# Shaping a minibinder against a PqqD family protein

The target is a PqqD family protein from Xanthomonadaceae, possibly a single domain of it. Its binding site spans several strands, with a mix of hydrophobic and charged side chains, and extends onto nearby helices and loops.

Target sequence: MTVTTQSVTLASKVVASDDVLMQAVGDEVVLLDLASERYFGLDPVGTRIWELLPEREDLAAIHLALCDEFAAEPSRIEQDLLSLVQTLSEAGLVKVA

Starting binder sequence: SERRRREEFIILLELLGEVLIEMYKSGKISEEKFDRIMDRLFAYIEIDVPIEAILSRFPADRQ

The predicted pose of the binder on its target:
């Protein structure tokens, strides 16, 4: 069975799904997806990526921002960004265009 | 610490509950959906069952 969702790349545009609620305290975040009625926790890096989604045009721009904010190698940041977005997409928390 | 993380998690769930109450009052979610979501919220608070976690792999301590 072929997955109908397109592959996530740095050219992808990613937005939060319409019915996802978010609350943050400190560097902890909880998301509630009203559509699936599921609750999710994000770690601090995931939280930062979530915050950047509405602020940047695509994942390439988010990757650049993360490279400025974190000391990890740019290729590791890219790999982990794409993996995290794929996980968010599979959970229904984001839409990928 | 782990205790502080747990306390912050409970605060986050309580804040979500306040938002859900306002959405219900304004008619944005049905009573049935509100009840199901709130029952799960309450269970997470009382039973200490961990919610689903989405974790990154690169270090956060450099931020």
């Amino acid at each position: 069975m072929t997955v109908t969702t397109q592959s996530v790349t740095l050219a992808s545009k990613v937005v939060a799904s319409d019915d996802v609620l978010m609350q943050a305290v400190g560097d902890e975040v909880v998301l509630l997806d009203l559509a699936s009625e599921r609750y999710f926790g994000l770690d601090p890096v995931g939280t930062r990526i979530w915050e950047l989604l509405p602020e940047r045009e695509d994942l390439a721009a988010i990757h650049l921002a993360l490279c400025d904010e974190f000391a990890a190698e740019p290729s590791r940041i890219e790999q982990d960004l794409l993996s995290l977005v794929q996980t968010l997409s599979e959970a229904g928390l984001v839409k990928v265009a | 610490s782990e205790r502080r993380r747990r306390e912050e998690f409970i605060i986050l769930l309580e804040l979500l509950g306040e938002v859900l109450i306002e959405m219900y009052k304004s008619g944005k979610i049905s009573e049935e959906k509100f009840d199901r979501i709130m029952d799960r919220l309450f269970a997470y608070i009382e039973i200490d069952v961990p919610i689903e976690a989405i974790l990154s792999r690169f270090p956060a301590d450099r931020q």

The 63-residue binder meets this site with two helices, a short strand and a tail. All structures and binding effects here are computed estimates that experiments would have to confirm. Each trial alters the current lead, the best design so far, beginning with the starting binder.

## 1. R to V at position 40

This change is predicted to impair binding greatly. Binder R40, in the second helix, hydrogen-bonds to the backbone of target E37. Valine's side chain cannot do so, which may be why the variant finds no reliable placement.

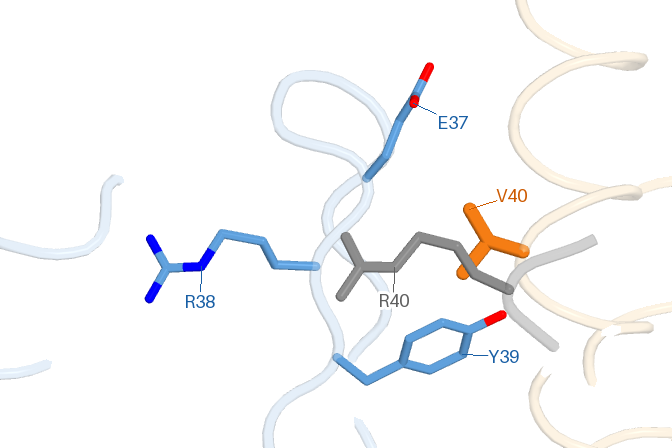
R to V at position 40, with the old side chain gray, the new one orange and target E37, R38 and Y39 blue. In every panel, a dashed line is a polar contact in that particular model; the text counts only contacts that most of the models share.

## 2. K to M at position 33

Computed binding goes down sharply. In the second helix, binder K33 lies against target L34 and E37 and hydrogen-bonds to the L34 backbone. Methionine is similarly long but lacks the charged donor, a plausible cause, although its binding pose is uncertain.

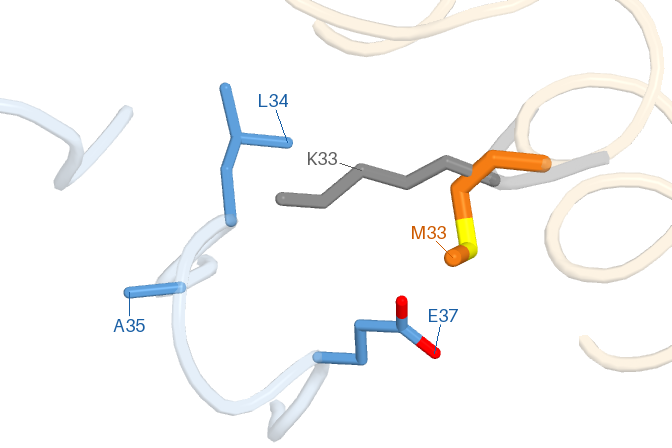
K to M at position 33, overlaid on the earlier pose, with target L34, A35 and E37.

## 3. I to Y at position 37

Predicted affinity is much lower. Binder I37, also in the second helix, nestles against target L32, E37 and Y39. The variant cannot be placed with confidence, perhaps because tyrosine is too large for this space.

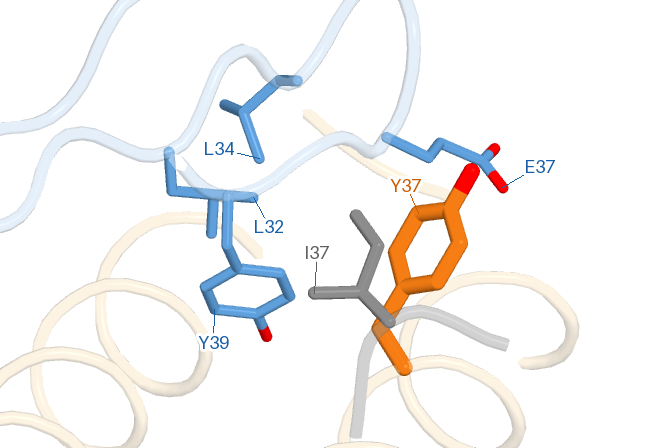
I to Y at position 37, overlaid on the earlier pose, with target L32, E37 and Y39.

## 4. E to W at position 52

Predicted binding is reduced. On the binder's strand, E52 forms a salt bridge with target R38, touches F40 and pairs its backbone with G41. Tryptophan retains only the F40 contact, suggesting that extra bulk cannot replace those polar bonds.

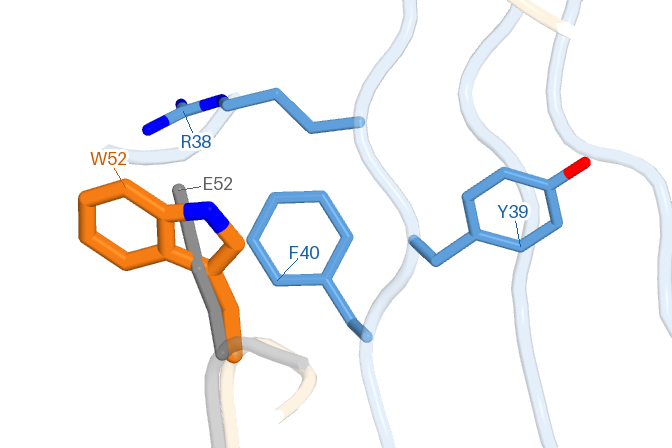
E to W at position 52, with target R38, Y39 and F40.

## 5. L to M at position 20 and R to Q at position 36

The pair comes out far behind in the prediction. Binder L20, in the first helix, touches target L32, while binder R36, in the second, forms a salt bridge with target E37. Losing that charge could matter, but the variant has no dependable pose and neither change is tested alone.

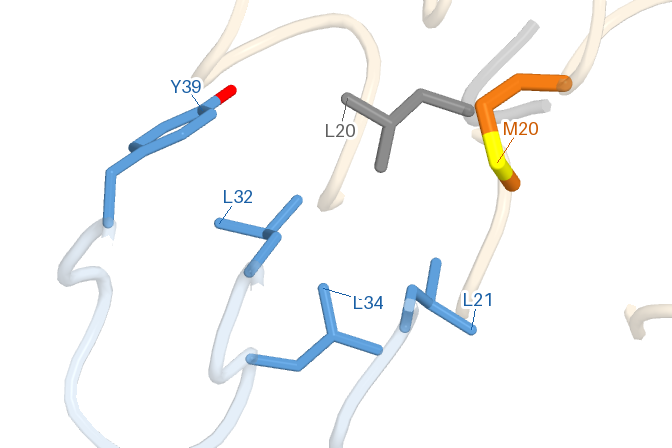
L to M at position 20, with target L21, L32, L34 and Y39.

## 6. I to Y at position 54

Computed binding goes down. From the strand, binder I54 reaches target F40, L42, L84, T87 and L88, while its backbone bonds with target G41. Tyrosine only grazes the target, so its polar-tipped ring seems a poor fit for this largely hydrophobic patch.

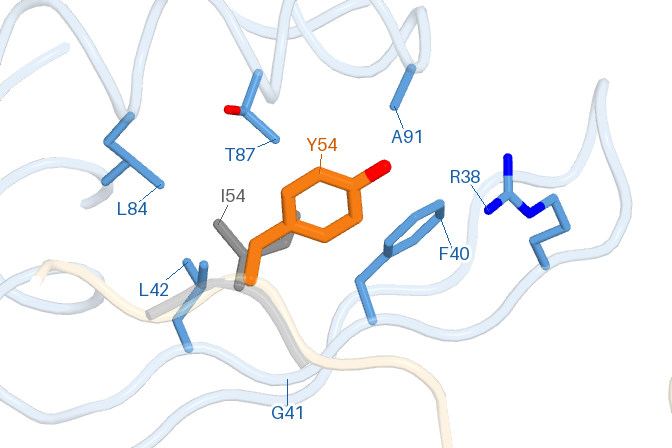
I to Y at position 54, with target F40, L42, L84 and T87.

## 7. I to K at position 54

Lysine is predicted to impair binding severely, and no trustworthy pose emerges. A charge among target F40, L42 and L88 would have to shed water without gaining a partner, which probably accounts for the loss.

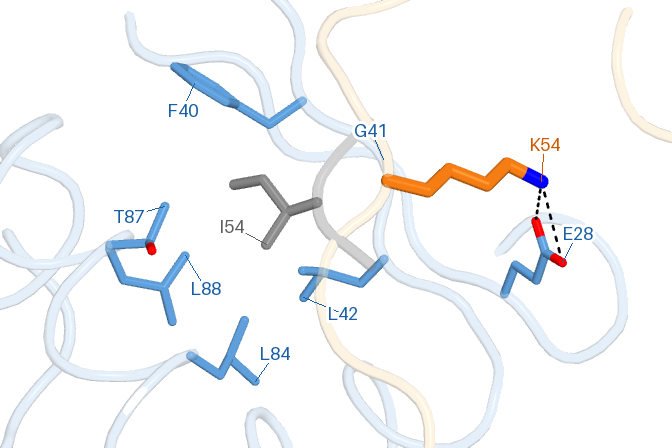
I to K at position 54, with target F40, L42, L84 and L88.

## 8. I to L at position 37

Predicted affinity is higher, and this variant becomes the current lead. Binder L37 still touches target L32 and E37 and keeps its backbone hydrogen bond to target Y39. It stops packing against Y39, while binder R40 starts to. Leucine branches farther from the backbone than isoleucine, which may ease the fit without adding tyrosine's bulk.

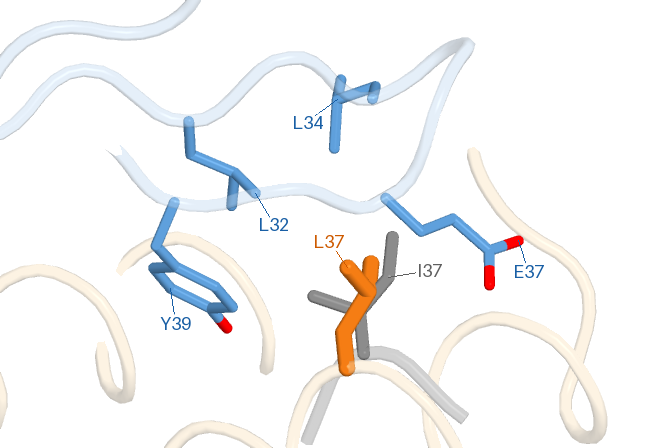
I to L at position 37, with target L32, E37 and Y39.

## 9. L to A at position 12 and F to N at position 58

Predicted binding is essentially unchanged, so neither change is kept. In the first helix, binder L12 spreads across target Q23 to V25 and E28 to V30, whereas alanine reaches only V25 and V30. In the tail, asparagine gives up the hold of binder F58 on target V45, I77 and D80. The contacts do not explain why this costs so little.

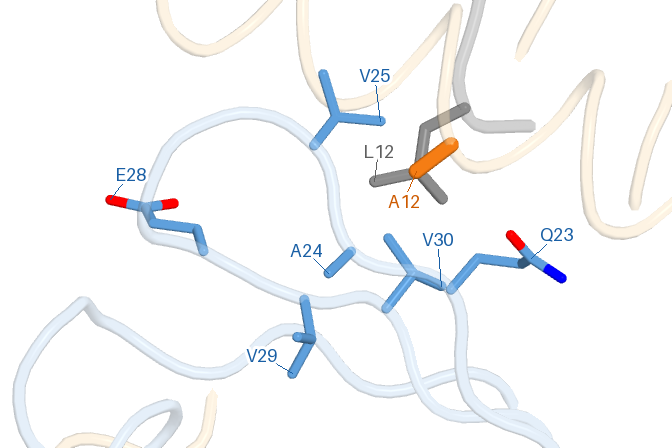
L to A at position 12, with target Q23, V25, E28 and V30.

## 10. L to G at position 12

The variant comes out about level in the prediction, and the current lead stays. Glycine merely brushes target Q23, V25 and V30, while binder L13 gains contact with target Y39. Despite its broad footprint, the leucine at position 12 appears dispensable.

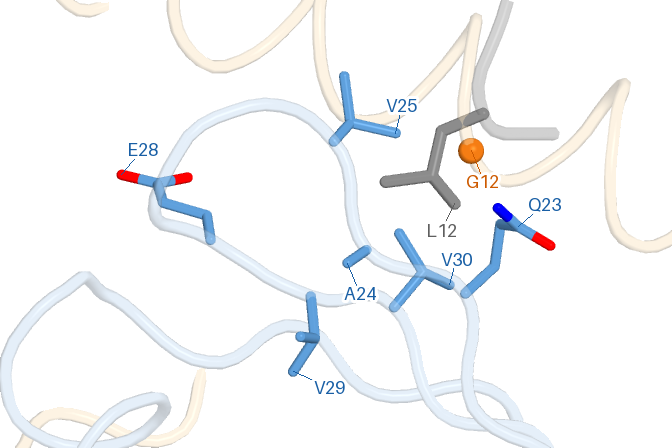
L to G at position 12, with target Q23, V25 and V30.

## 11. F to W at position 9

This change is predicted to improve binding and joins the current lead. Binder F9, in the first helix, rests on target V30. Tryptophan keeps that contact, extends to target G41 and L42, and hydrogen-bonds to target E28. Its larger ring, which carries an NH donor, seems suited to a hydrophobic surface with an acidic edge.

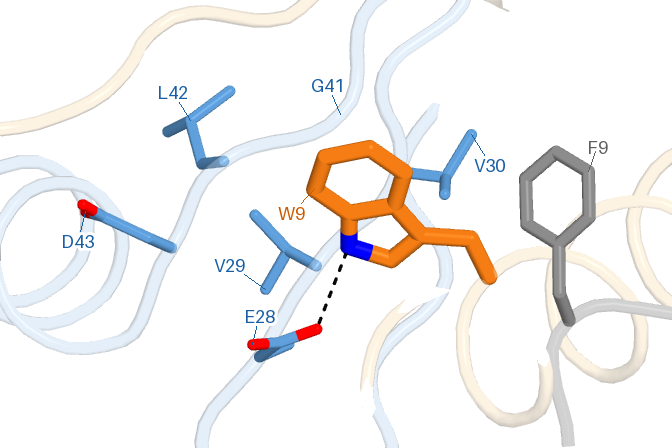
F to W at position 9, with target E28, V30, G41 and L42.

## 12. L to V at position 55

Computed binding holds about steady, and the change is not retained. Just past the binder's strand, either side chain leans on target D43. Binder I54 gains a backbone hydrogen bond to that residue, with no evident benefit.

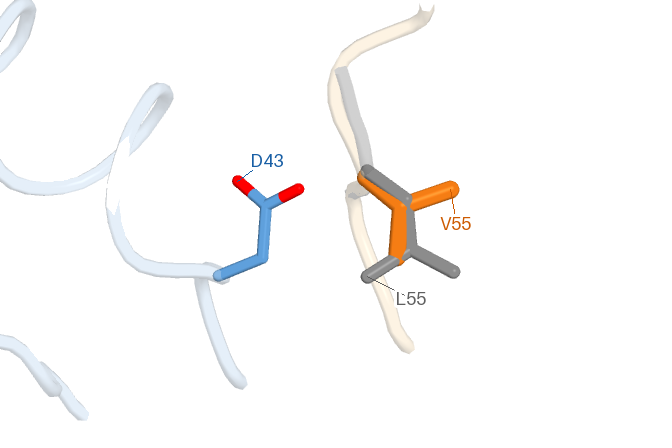
L to V at position 55, with target D43.

## 13. A to I at position 60

Predicted affinity is about the same, so alanine stays. Binder A60, in the tail, hardly reaches the target, while isoleucine meets target F70, A72 and D80. However, binder F58 loses target V45 and I77, and binder I54 loses target L84, so gains and losses may cancel.

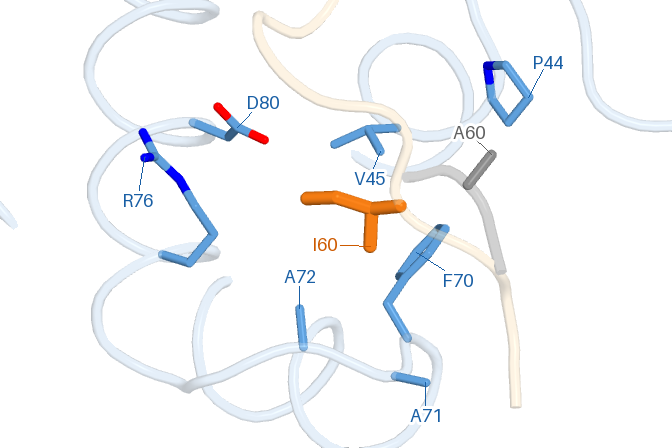
A to I at position 60, with target F70, A72 and D80.

## 14. L to W at position 12 and L to V at position 16

Predicted binding is greatly reduced. In the first helix, binder W12 gains target E28 but loses Q23, A24 and V29, and binder V16 falls short of target L32. Binder W9 also loses its hydrogen bond to target E28 and its contact with L42. Crowding at position 12, shortening at 16, or both could be responsible.

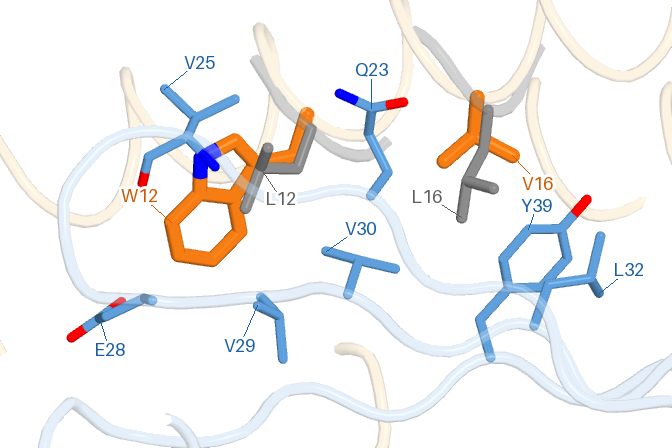
L to W at position 12 and L to V at position 16, with target Q23, E28, V30 and L32.

## 15. L to G at position 12 and Y to I at position 44

The pair comes out ahead in the prediction, and both changes enter the current lead. Glycine again gives up most of leucine's packing. Binder I44, in the second helix, touches target Y39 as tyrosine did, and binder I54 gains a backbone bond to target D43. Glycine alone is neutral in trial 10, but that design lacks binder W9, so neither change can take sole credit.

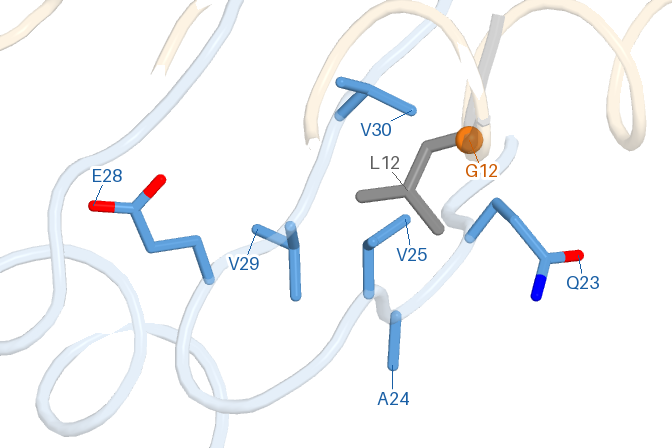
L to G at position 12, with target Q23, V25, E28 and V30.

## 16. P to D at position 59

Predicted binding is practically unchanged, and proline remains. Binder P59, in the tail, only skims target R76. Aspartate could in principle pair with that arginine, but it forms no lasting target contact.

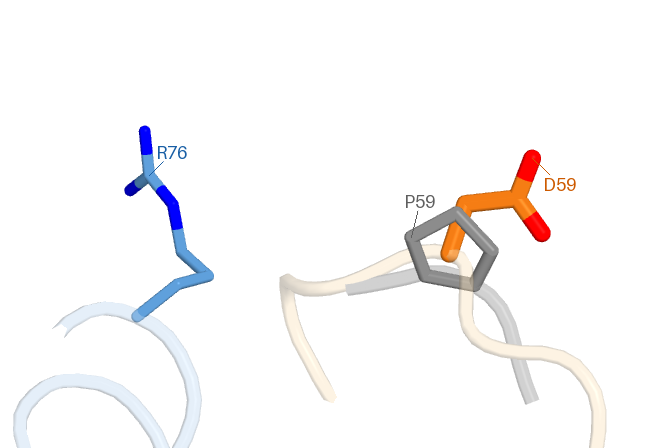
P to D at position 59, with target R76.

## 17. L to R at position 55

Predicted affinity is lower. Binder L55 rests against target D43, whereas arginine scarcely meets it despite their opposite charges, and binder I54 loses its backbone bond there. Since valine is tolerated, a compact nonpolar side chain may seat the end of the strand better.

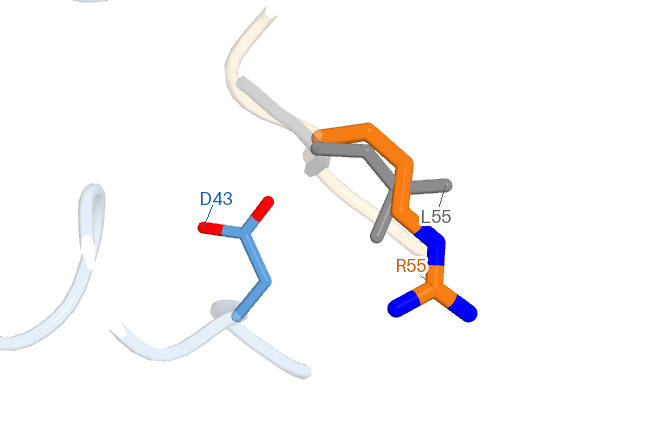
L to R at position 55, with target D43.

## 18. L to R at position 16 and I to P at position 54

Computed binding goes down steeply, and the binder shifts on the target. Binder R16 touches target Y39 in place of Q23 and V30. Binder P54 loses isoleucine's packing and its backbone bonds to target G41 and D43. Proline lacks the backbone NH used in strand pairing, and arginine brings charge to a hydrophobic contact, so either could contribute.

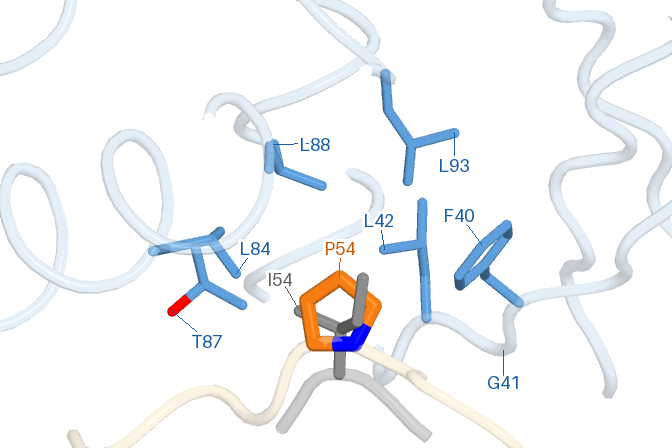
I to P at position 54, with target F40, G41, L42 and T87.

## The final design and what this target wants

The best design comes from trial 15, and its predicted affinity is much higher than the starting binder's. It carries F to W at position 9, L to G at position 12, I to L at position 37 and Y to I at position 44.

Final binder sequence: SERRRREEWIIGLELLGEVLIEMYKSGKISEEKFDRLMDRLFAIIEIDVPIEAILSRFPADRQ

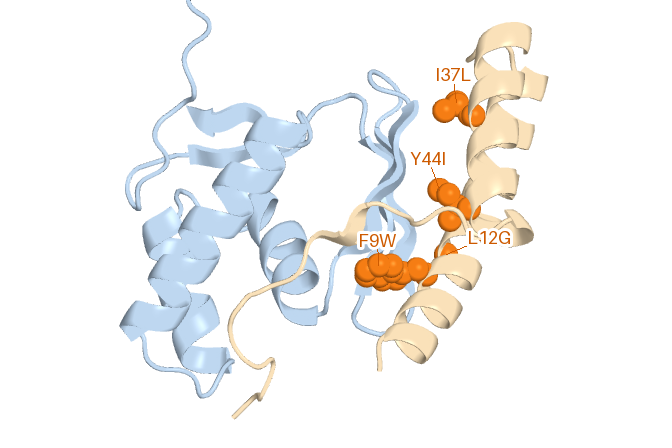
The final complex, with the target pale blue, the binder pale orange and side chains that differ from the start as orange spheres.

The predictions favor well-fitted hydrophobic anchors: tryptophan at binder position 9 beside target E28 and V30, leucine at 37 against target L32, and isoleucine at 54 against target F40 and L42. They also favor keeping the polar binder residues K33 and R40 near target L34 and E37, and binder E52 opposite target R38, with the strand paired to target G41 and D43. Glycine at 12 and isoleucine at 44 are favored together, and position 55 accepts leucine or valine.

Keeping binder L16, L20 and R36 looks prudent, although the evidence comes only from paired changes. The changes tried at tail positions 58 to 60 make little predicted difference. The predictions argue against tyrosine at 37 or 54, tryptophan at 52, and positive charge at 54 or 55.